Researcher: The target is sugar fermentation stimulation protein B from Alphaproteobacteria: MHCEDIKSELRKRYGSLASFSERVDLPRGLVSDTLRGRRSSRAEAAIAAALNLPIHKVFPKHYGFNDSSLKADNSPLQRRSHRLTAEAR

The starting antibody Fv, numbered sequentially along each chain, is: VH: QVQLVQSGAEVKKPGASVKVSCKASGYIISKSGMNWMRQAPGQGLEWMGWIIAKFGVITYADKFQGRVTFTLDTSISTAYMELSRLRSDDTAVYYCARDSSEIDDDVIDKWGQGTLVTVSS VL: DVVMTQSPLSLPVTLGQPASISCRSSQSLVDDIGDIQLHWYLQKPGQSPQLLIYLASNRFWGVPDRFSGSGSGTDFTLKISRVEAEDVGVYYCMQALQNPHTFGQGTKLEIK

Modeller: Every structure and binding outcome here is computed rather than measured.

Researcher: With HC and LC marking the binder's heavy and light chains, and target residues unprefixed, does LC D32E weaken or strengthen the grip?

Modeller: Neither, the predicted grip is essentially unchanged. The pose shifts, but glutamate in this CDR-L1 position still lies against G37 and forms a salt bridge with K61. We keep aspartate.

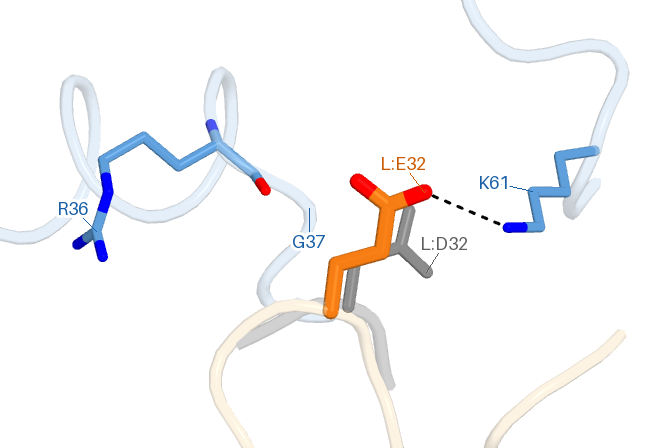
LC D32E, with the old side chain gray, the new one orange, and target R36, G37 and K61 blue. Dashes in these pictures mark polar contacts in a single prediction; a bond that most other predictions lack is treated as absent in the text.

Researcher: Where does LC I33N stand relative to the baseline?

Modeller: Level with it in the predictions. Isoleucine rests against R36, G37 and R38, while asparagine keeps the R38 contact and hydrogen bonds to R36. The trade seems even, and isoleucine stays.

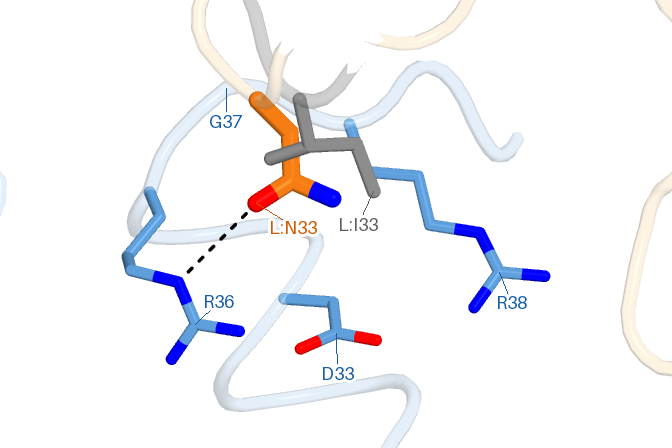
LC I33N beside target D33, R36, G37 and R38.

Researcher: What happens to binding with HC D105K?

Modeller: Predicted binding stays put. This CDR-H3 aspartate pairs with R38, and lysine lies against that arginine despite their like charges. The pose shifts, and the salt bridge appears dispensable. The baseline is unchanged.

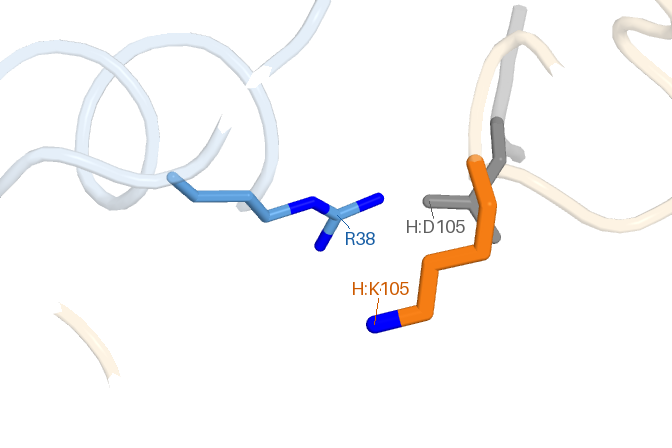
HC D105K beside target R38.

Researcher: Weaker or stronger with LC Q98H?

Modeller: Weaker, as modelled. Glutamine in CDR-L3 hydrogen bonds to the K61 backbone, whereas histidine only grazes R39. The pose moves and neighbouring LC N99 loses its backbone bond to H62, so the disruption seems to spread along the loop.

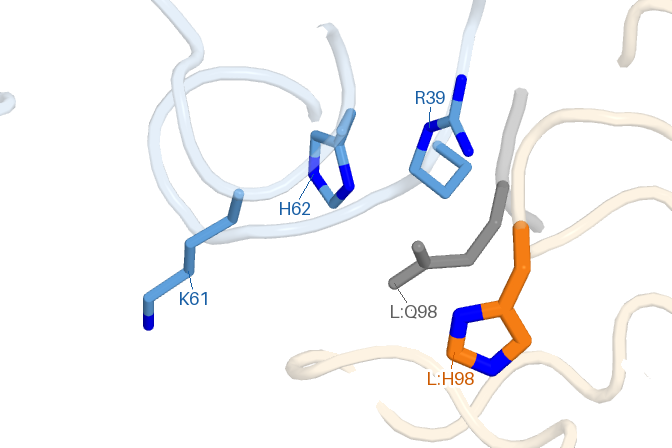
LC Q98H with target R39, K61 and H62.

Researcher: Is HC D104E worth synthesizing for tighter binding?

Modeller: Probably not, as computed binding looks unchanged. Aspartate hardly reaches R38 and R42, and the longer glutamate forms a salt bridge with R38. The shifted pose also brings HC D106 near negatively charged E44, perhaps cancelling the gain.

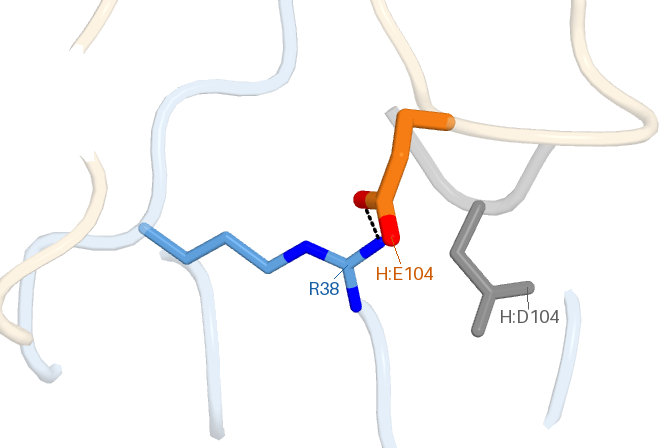
HC D104E near target R38, with the old binder laid onto the new pose.

Researcher: Does HC S32Y weaken or strengthen the grip?

Modeller: It strengthens the predicted grip. Serine in CDR-H1 has no consistent partner, but tyrosine reaches R42. An aromatic ring offers a broad surface for an arginine to lie against, which probably explains the gain. This mutant becomes the baseline.

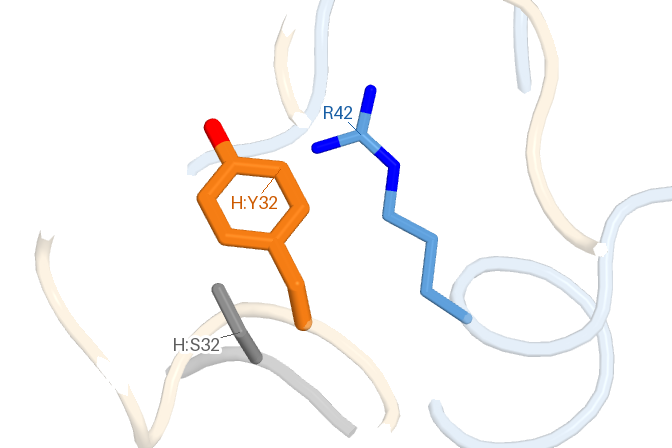
HC S32Y beside target R42.

Researcher: Where does HC D105N stand against that baseline?

Modeller: Level in predicted binding. The aspartate now only brushes R39, while asparagine hydrogen bonds to R38. Negative charge again looks optional here, but the new bond brings no clear benefit, so aspartate remains.

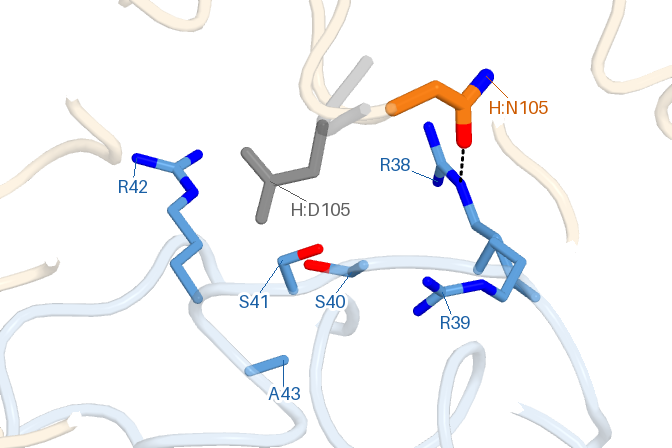
HC D105N alongside target residues R38 to A43.

Researcher: What happens if I introduce HC D105V?

Modeller: Binding is expected to decrease. Valine swaps a glancing contact with R39 for one with R38, and backbone hydrogen bonds appear elsewhere, so the contacts don't explain the loss. Since lysine and asparagine are tolerated, this loop position may prefer a polar residue or dislike branching near its backbone.

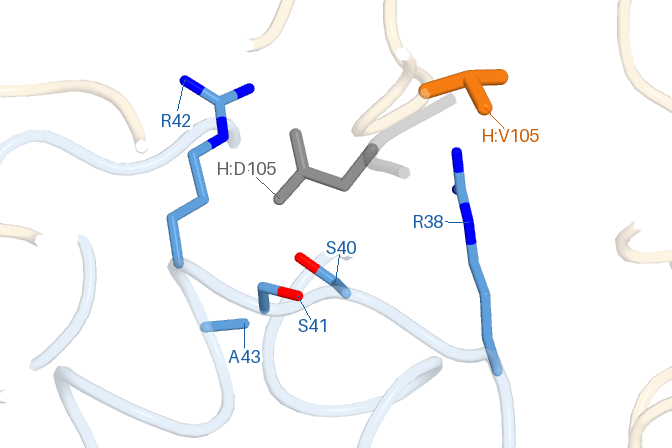
HC D105V with target R38, S40, S41, R42 and A43.

Researcher: Weaker or stronger with HC K54Y?

Modeller: Neither, by prediction. In this baseline the CDR-H2 lysine only skims V24, D25 and P76. Tyrosine settles against P76, and its backbone hydrogen bonds to S75, without a net advantage. We keep lysine.

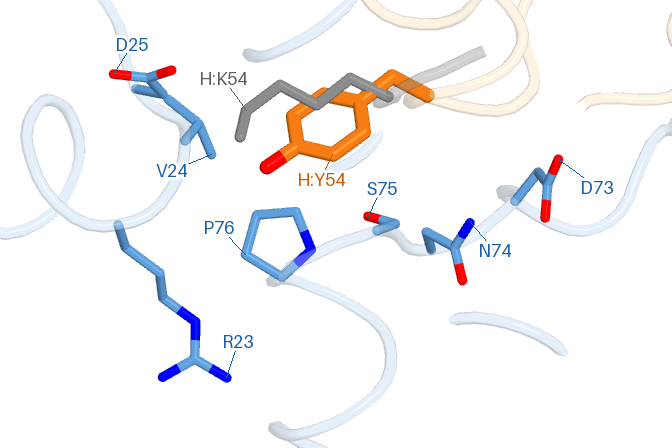
HC K54Y among target residues including V24, D25, S75 and P76.

Researcher: Is the LC D32W mutant worth making?

Modeller: No, it is predicted to bind far worse. Tryptophan still touches G37 but cannot form the salt bridge with K61. Glutamate preserves that bridge and is tolerated, which suggests the charge matters, though the ring's bulk may also hurt.

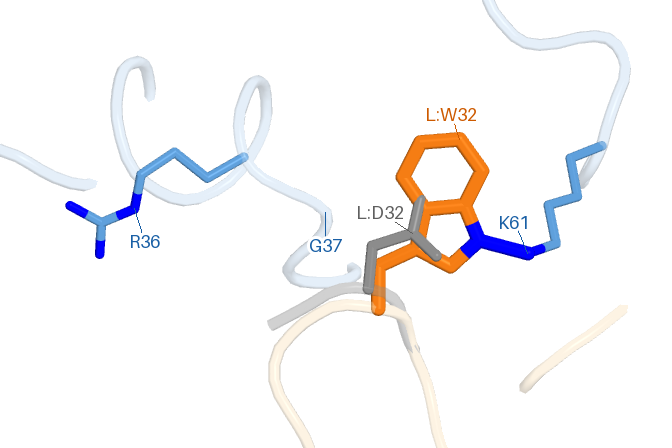
LC D32W beside target R36, G37 and K61.

Researcher: Does LC Q37L loosen or tighten the grip?

Modeller: It tightens the modelled grip. Both side chains sit against R39 from CDR-L1, but leucine may better suit the hydrocarbon part of that arginine. LC D31 also gains contact with R38 and LC N99 a hydrogen bond to R39, although LC Q98 loses its bond to K61. The mutation joins HC S32Y in the baseline.

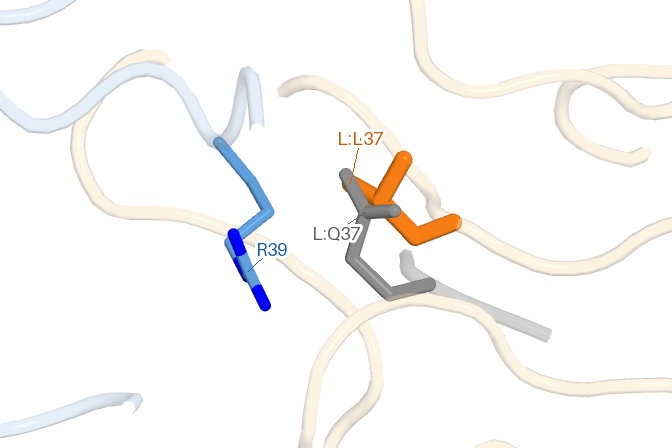
LC Q37L beside target R39.

Researcher: Where does the reversion HC Y32S stand?

Modeller: Behind the baseline in predicted binding. Serine gives up the contact with R42, the pose shifts, and HC D104 leaves P27. A new hydrogen bond from HC T59 to D67 apparently cannot compensate, so tyrosine stays.

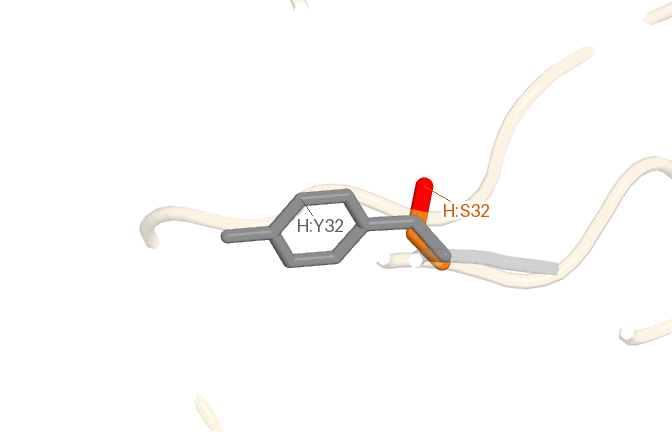
HC Y32S, with the old binder laid onto the new pose and no target residue close enough to draw.

Researcher: What does HC F55R do to binding?

Modeller: Predicted binding falls sharply. The CDR-H2 phenylalanine covers V24, A45 and A46, a nonpolar patch on the target's helices. The mutant cannot be placed reliably, so its contacts are unknown, but a charged arginine is probably a poor match for that surface.

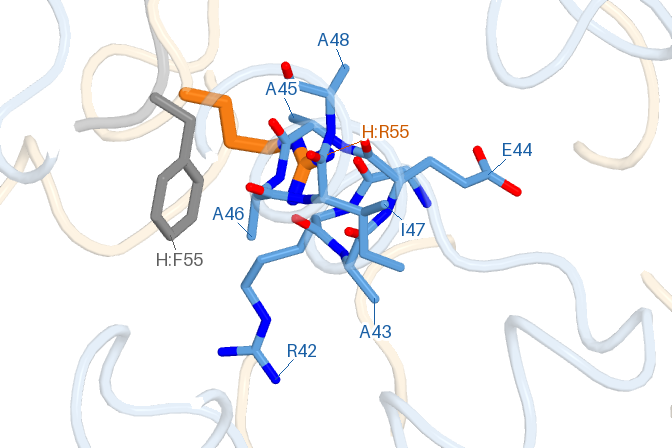
HC F55R laid onto the earlier design's pose, near target residues S41 to A48.

Researcher: Weaker or stronger with LC N99Y?

Modeller: Stronger, as computed. The CDR-L3 asparagine hydrogen bonds to R39. Tyrosine instead bonds to S41, nestles against S41 and Y63, and makes a backbone-to-backbone hydrogen bond with H62. The pose shifts, shedding some packing but adding salt bridges from HC K54 to D25 and HC D106 to R39, so the benefit may extend beyond the ring and its hydroxyl. We carry this mutation forward.

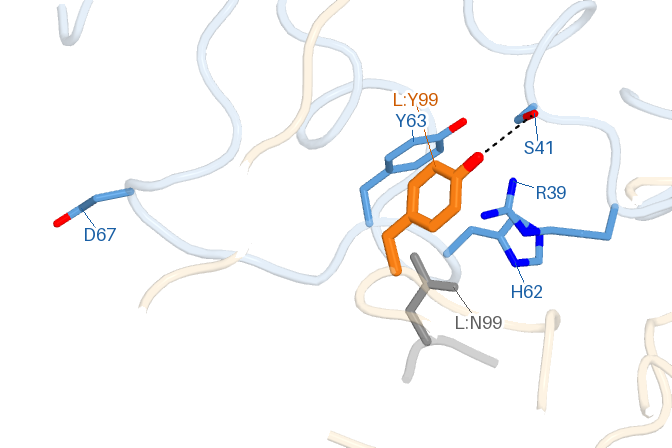
LC N99Y with target R39, S41, H62, Y63 and D67.

Researcher: Is HC K54D worth synthesizing?

Modeller: No, it is expected to bind worse. Lysine now hydrogen bonds to the V24 backbone and pairs with D25, while aspartate finds no lasting contact. Given that tyrosine is tolerated in an earlier baseline, the trouble may be an acid near D25 as much as the missing lysine.

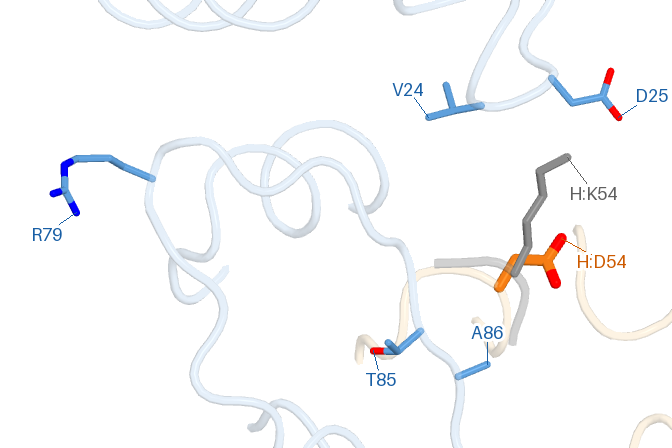
HC K54D with target V24, D25, R79, T85 and A86.

Researcher: Does HC T59F weaken or strengthen the grip?

Modeller: It weakens the predicted grip. Threonine lightly touches I55 and Y63, and phenylalanine presses against Y63. However, the pose moves, and HC I52 loses R42, HC K54 its bond to V24, and HC V57 its contact with I55. The larger ring seems to unseat its CDR-H2 neighbours, so threonine stays.

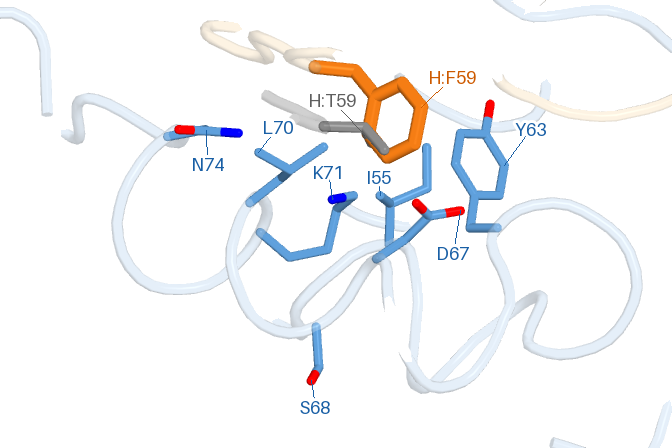
HC T59F among target residues including I55, Y63 and D67.

Researcher: Which design is best overall?

Modeller: The one combining HC S32Y, LC Q37L and LC N99Y. It has a confidently modelled interface and is predicted to bind far better than the start: VH: QVQLVQSGAEVKKPGASVKVSCKASGYIISKYGMNWMRQAPGQGLEWMGWIIAKFGVITYADKFQGRVTFTLDTSISTAYMELSRLRSDDTAVYYCARDSSEIDDDVIDKWGQGTLVTVSS VL: DVVMTQSPLSLPVTLGQPASISCRSSQSLVDDIGDILLHWYLQKPGQSPQLLIYLASNRFWGVPDRFSGSGSGTDFTLKISRVEAEDVGVYYCMQALQYPHTFGQGTKLEIK

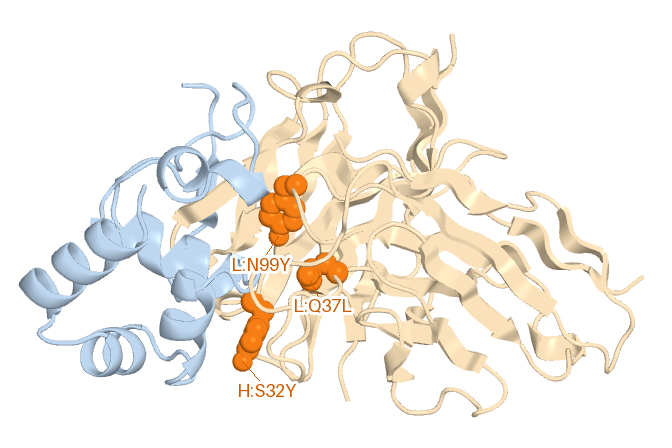
The whole final complex, with the target pale blue, the binder pale orange, and side chains that differ from the start as orange spheres.

Researcher: What does this target want from a binder?

Modeller: The predictions favor packing against its arginines, with tyrosine at HC 32 on R42 and leucine at LC 37 on R39, plus tyrosine at LC 99 reaching S41 and Y63. They also favor a hydrophobic ring at HC 55 over V24, A45 and A46, an acid at LC 32 facing K61, and glutamine at LC 98 by the K61 backbone. HC D106 engages R39, S40 and S41, though no mutation tests it.

They disfavor arginine at HC 55, tryptophan at LC 32, aspartate at HC 54, valine at HC 105 and a bulky ring at HC 59. Polar swaps around R38 change little, so a new salt bridge or hydrogen bond should be weighed against what the rest of the interface gives up.